Designing a nanobody against a Gemmatimonadota restriction endonuclease domain-containing protein

The target is a restriction endonuclease domain-containing protein from unclassified Gemmatimonadota.

Target sequence: MSYVLKLRDVIVGRSDLAQRDADRRTAHGAFRPGLGWELVEPIFALLPVGDVDASDEQRSRYRRARDTLALVLYAPNGALVETSRIDITPDAASSTGLTLDVGIVDETFWRR

Starting nanobody, numbered sequentially along the chain: EVQLVESGGGLVQAGGSLRLSCVASGISISTLALAWYRQPPGNERDWVATINIIKTSYADSVKGRFTVSRDNAKNTLYLQMNSLEPEDTATYYCWDFDNDIWGQGTLVTVSS

Structure prediction before any mutation:
Amino acid sequence: MSYVLKLRDVIVGRSDLAQRDADRRTAHGAFRPGLGWELVEPIFALLPVGDVDASDEQRSRYRRARDTLALVLYAPNGALVETSRIDITPDAASSTGLTLDVGIVDETFWRR
Amino acid sequence: EVQLVESGGGLVQAGGSLRLSCVASGISISTLALAWYRQPPGNERDWVATINIIKTSYADSVKGRFTVSRDNAKNTLYLQMNSLEPEDTATYYCWDFDNDIWGQGTLVTVSS
């Protein structure tokens, strides 16, 4: 069962979001890029990776660009999932080398 | 050091209004995903409201009564609470989704 991330009608990628923290209202999982990934990849590359600290200006530029994409998350059943934050970052521990990390404010997501 | 400090709590009669403030230091809030949470006496923390660059979201229990906003010039997150009910009695916390930082909390007591 996969959650689907879209830019408008274009599939950017998928994740199971298997790691969840209900107290923080966050979830993450391996991110599997779709055909639309190349449309958004430059935005998620704005923040430096590794052991280099990004400046406050770089972090703000990234957050602004990230949020302005207005990416939409869909549940496996096709229902829209309300989010506060969507990050896609390199992760050597991930099976795809990428992690999708999402702030999820949708109360239906957290209810049984 | 990044800090969030809540204020504006107090005793208010049912039907009244109160505005909470969360002042950030050490970081600009202008692009952060920020939230308000509350912890009723003897209970778990509950999500109240979230704001990012493009949208605000609210828990069903406060929708229409509470409004989250921010003032970038004052580096302050607000929660305007109207039509308060005794069930709104709680310690209110602000939280930074992007940096995983919590404030110390401010107590709101709504008397009948």

Nothing here comes from measurement; every structure and every effect on binding is predicted.

1. F97L/D98N, in CDR3 of the starting design, is predicted to bind far more weakly. Originally, binder F97 rests against target S84 and G103, while binder D98 touches target R63 and forms a salt bridge with R66. The variant cannot be placed reliably on the target, and neither mutation can be blamed alone. The starting design remains the running best.

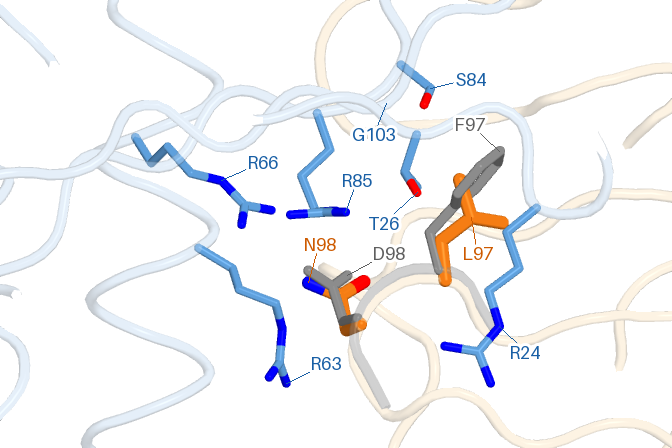
F97L/D98N laid onto the earlier pose near target R63, R66, S84 and G103, with old side chains gray, new ones orange and target residues blue. Dashes in these pictures mark polar contacts in a single prediction; the text goes by what most predictions agree on, which may be fewer bonds.

2. With D100R in CDR3, computed binding goes up sharply. The binder trades a salt bridge with target R24 for one with target D101, although the new arginine also approaches the like charge of target R85. Binder A33 gains packing against target S84 and R85, and binder F97 against R85, so some of the benefit may come from better seating nearby. This variant becomes the running best.

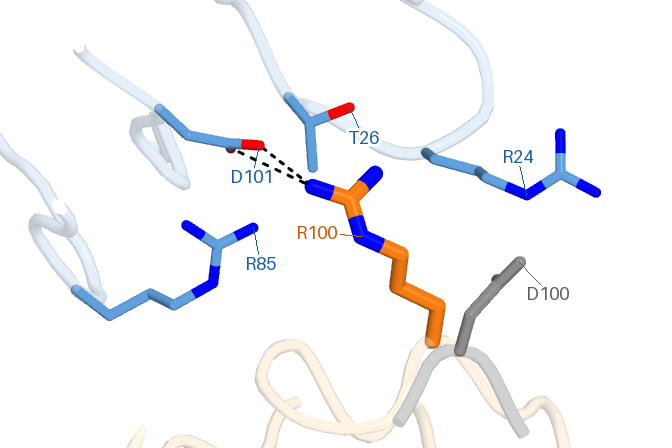
D100R with target R24, T26, R85 and D101.

3. T31D/D98G is predicted to be very damaging. Binder T31, in CDR1, lies against the target helix at S60 and R64 and hydrogen-bonds to R63. Aspartate might seem suited to these arginines, but it lacks threonine's methyl and hydroxyl groups, and glycine at 98 cannot keep the salt bridge to target R66. No dependable pose emerges to test either explanation.

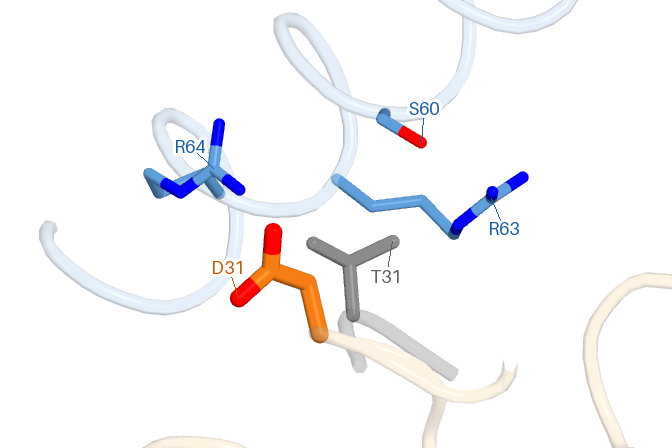
T31D laid onto the earlier pose beside target S60, R63 and R64.

4. S57N, in CDR2, is predicted to be tolerated, leaving binding about the same. Serine both touches and hydrogen-bonds to target E82, whereas asparagine keeps only the packing. That hydrogen bond therefore seems to matter little. The running best retains serine.

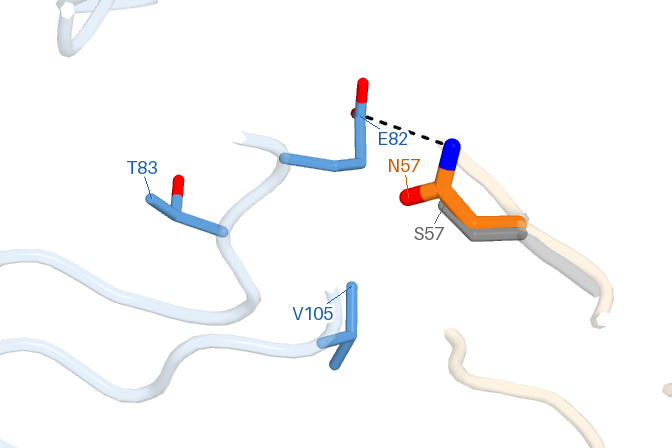
S57N with target E82, T83 and V105.

5. A33Q, in CDR1, is predicted to diminish binding greatly. The small alanine fits against target S84 and R85, and with glutamine the complex has no reliable arrangement. A long polar side chain is probably hard to accommodate beside this target strand.

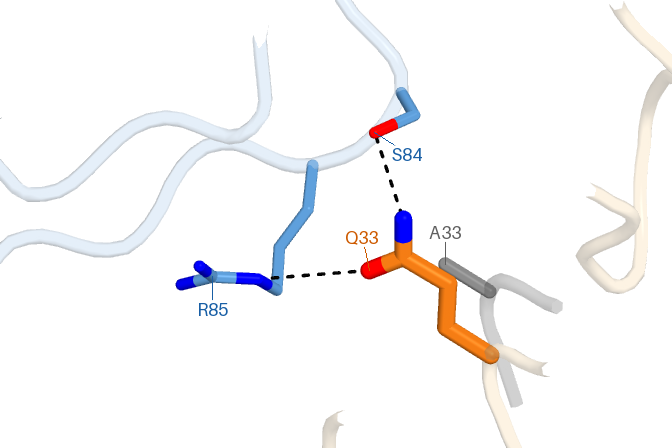
A33Q beside target S84 and R85.

6. Computed binding goes down steeply with F97L alone. The phenyl ring in the running best contacts target R25, S84, R85, G103 and V105. Leucine keeps only the backbone hydrogen bond to R85, and binder A33 loses its packing too. Hydrophobicity alone apparently cannot replace the ring's broad, flat surface.

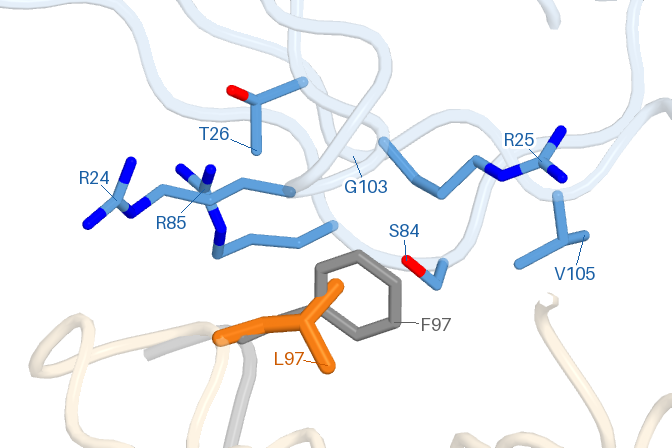
F97L among target R25, S84, R85, G103 and V105.

7. The CDR2 variant N52S is predicted to bind much more weakly. Asparagine hydrogen-bonds to the backbone of target S84, while serine, probably too short to reach, only grazes target D67. Binder A33 also loses contact with target R85, and binder I54 with target A70.

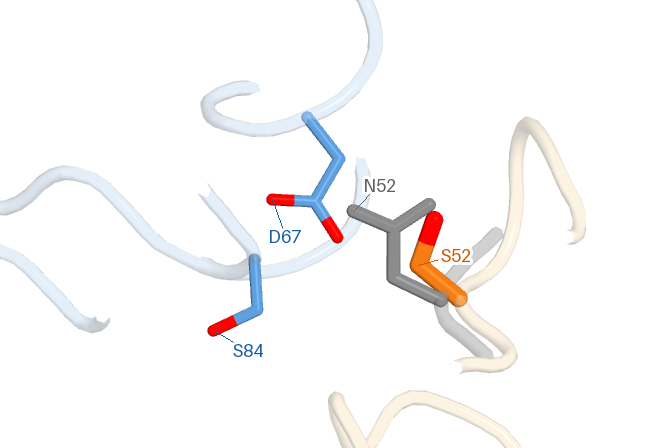
N52S with target D67 and S84.

8. T31N is predicted to be strongly damaging. Threonine's packing and its hydrogen bond to target R63 give way to glancing contacts along the helix. A new salt bridge between binder D98 and target R63 does not compensate, which suggests that threonine's compact, branched shape matters here.

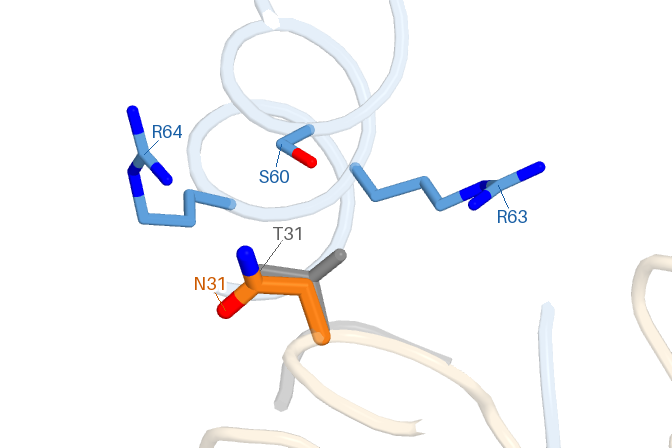
T31N beside target S60, R63 and R64.

9. F97Y is predicted to diminish binding. Tyrosine preserves most of the ring's contacts and the backbone hydrogen bond, but neither it nor binder A33 now packs against target R85. The added hydroxyl may shift the ring enough to loosen this patch.

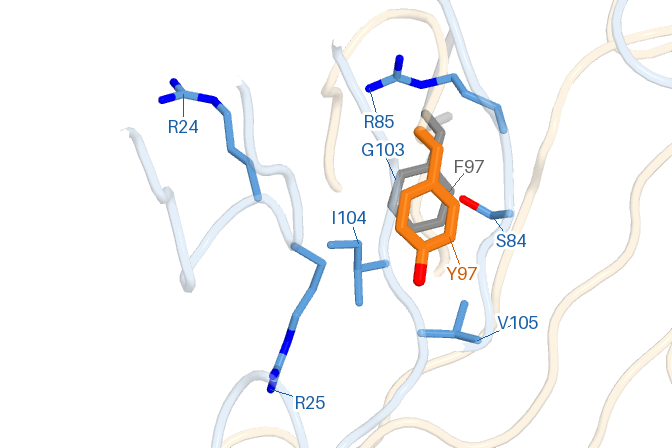
F97Y among target R25, S84, R85, G103 and V105.

10. With I27D/L32E in CDR1, computed binding goes down a long way. Binder I27 has no consistent target contact, while binder L32 leans on target R63. The variant yields no trustworthy pose, so contacts cannot explain the result. Exchanging hydrophobic side chains for acids could disturb either the loop or its fit.

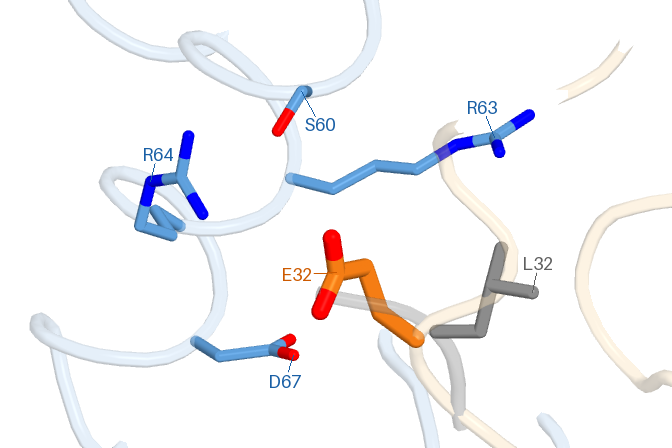
L32E near target S60, R63, R64 and D67.

11. F97A/D98Y is predicted to bind far more weakly. It removes both the ring lying over target S84 and R85 and the carboxylate paired with target R66, leaving the binding mode uncertain. Either loss could contribute. The running best still carries only D100R.

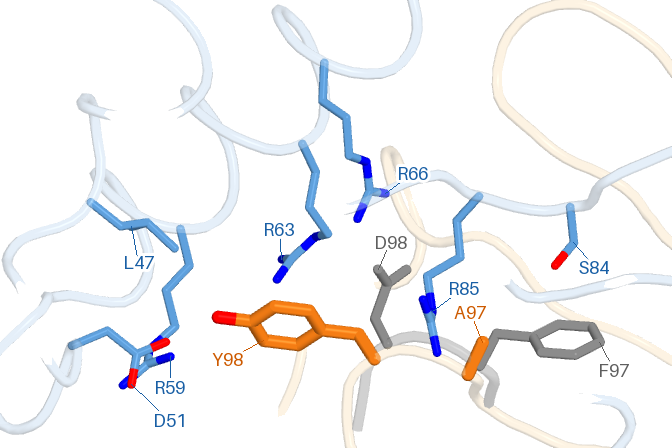
F97A/D98Y laid onto the earlier pose near target R63, R66, S84 and R85.

12. F97E is predicted to boost binding. Glutamate gives up much of the ring's packing but stays against target R85, forms a salt bridge with it and hydrogen-bonds to target S84. Binder A33 loses its packing, while in the framework W47 gains contact with target R25 and D60 a backbone hydrogen bond to target E107. Charge pairing plausibly outweighs the lost surface, and F97E joins D100R in the running best.

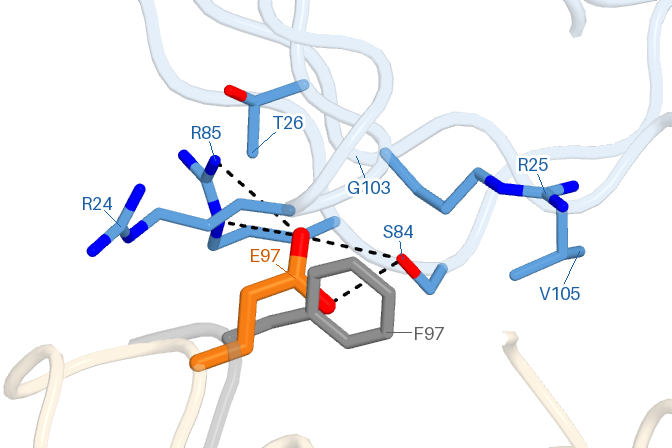
F97E among target R25, S84, R85, G103 and V105.

13. E97P/D98Y is predicted to be severely damaging. The acids that pair with target R85 and R66 both disappear, and proline may also distort the CDR3 backbone. The variant has no settled placement, and the effects of its mutations cannot be separated.

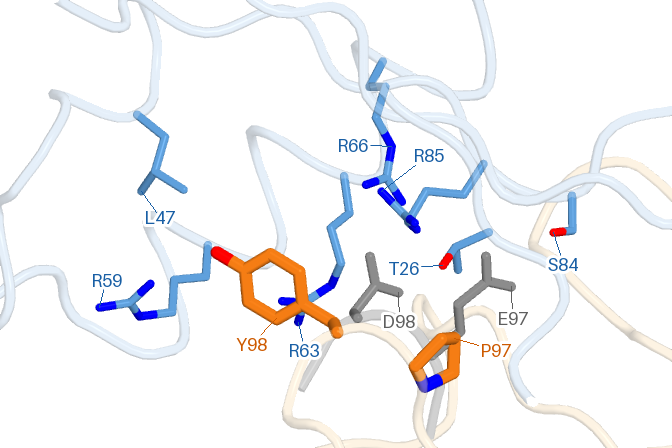
E97P/D98Y laid onto the earlier pose near target R63, R66, S84 and R85.

14. L32F is predicted to diminish binding sharply. Phenylalanine touches target R63 as leucine does, but neighbouring binder T31 loses a hydrogen bond to target S60 and its packing against R64. The bulkier ring may push CDR1 out of position on the helix.

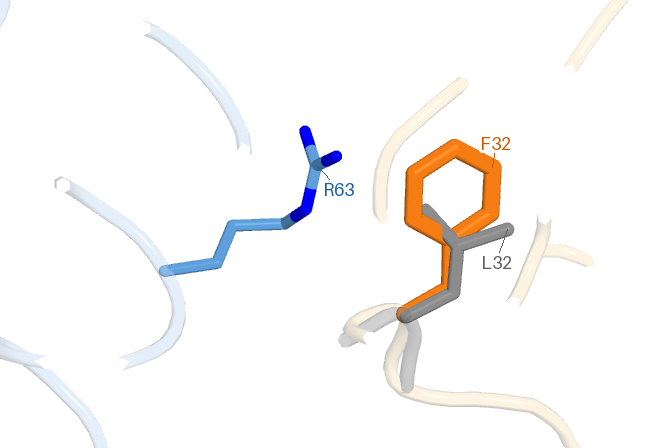
L32F beside target R63.

15. L32P/A33V is predicted to bind more tightly. Proline only brushes target R63, but valine packs against target S84 and R85, where alanine in the running best makes little contact. Binder T31 gains packing against target R63 and binder D98 a salt bridge to it, although binder I54 leaves target D67 and A70. Better filling at 33 and a stiffer loop could both help, and neither mutation is tested alone. Both enter the running best.

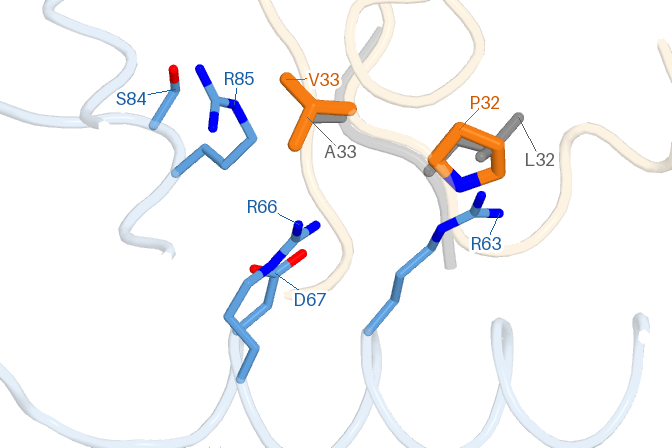
L32P/A33V with target R63, R66, D67, S84 and R85.

16. Computed binding goes down greatly with V33H. Histidine keeps the packing and adds hydrogen bonds to target R66, D67 and the S84 backbone. However, binder T31 loses its hydrogen bond to target R63, and binder W47 and T50 lose contact with target E107 and V105, respectively. As with glutamine, a large polar residue seems to fit poorly, here at the expense of other contacts.

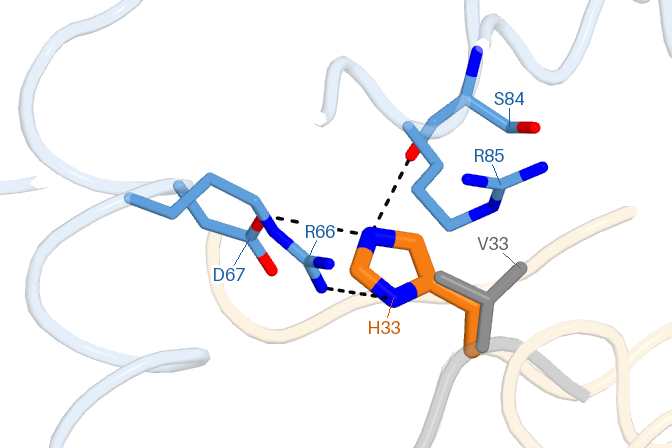
V33H with target R66, D67, S84 and R85.

17. E97Y is predicted to bind more weakly. Tyrosine reaches target T26 and hydrogen-bonds to the backbone of target R24, but surrenders the packing and salt bridge with R85. Binder N99 also loses its hydrogen bond to target R63. Contact with R85 again appears valuable, and the running best keeps glutamate.

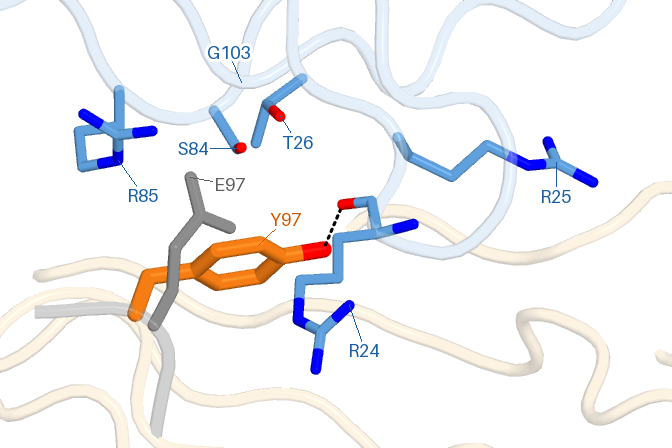
E97Y among target R24, T26, S84 and R85.

The overall best design is L32P/A33V/F97E/D100R, which has a confidently modelled interface and is predicted to bind far more tightly than the start.

Final sequence: EVQLVESGGGLVQAGGSLRLSCVASGISISTPVLAWYRQPPGNERDWVATINIIKTSYADSVKGRFTVSRDNAKNTLYLQMNSLEPEDTATYYCWDEDNRIWGQGTLVTVSS

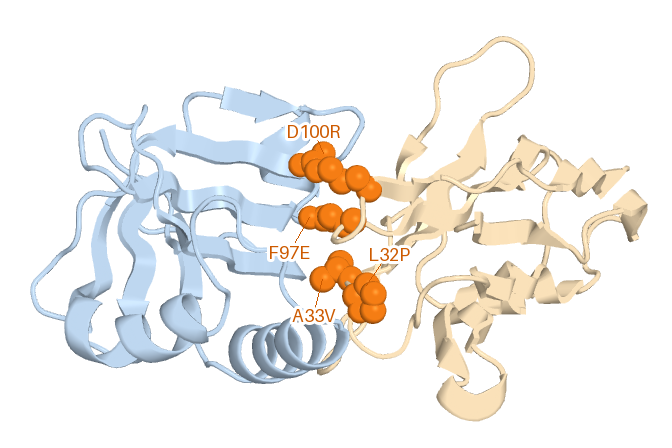
The final complex, with the target pale blue, the binder pale orange and side chains that differ from the start as orange spheres.

Against this arginine-rich surface, the predictions favor well-placed acids in CDR3: binder E97 facing target R85, and binder D98 facing target R63 and R66. At 97, glutamate does best, followed by phenylalanine, and both engage R85 with their side chains. Every variant replacing D98 fares badly, though each carries another mutation. Arginine is strongly preferred to aspartate at binder position 100, even though it has no steady target contact in the final model.

The predictions also favor binder T31 on the target helix, binder N52 reaching the backbone of target S84, and a small nonpolar residue at binder position 33, best as valine alongside P32. Binder Y37, W47 and W95 add aromatic contacts around target R24, R25 and V105, but their importance is untested. Substitutions to avoid in the binder are phenylalanine at 32, large polar residues at 33, asparagine at 31, serine at 52, and leucine or tyrosine at 97. Negative charge alone is no guide, since both variants that add acids to CDR1 are predicted to bind far more weakly.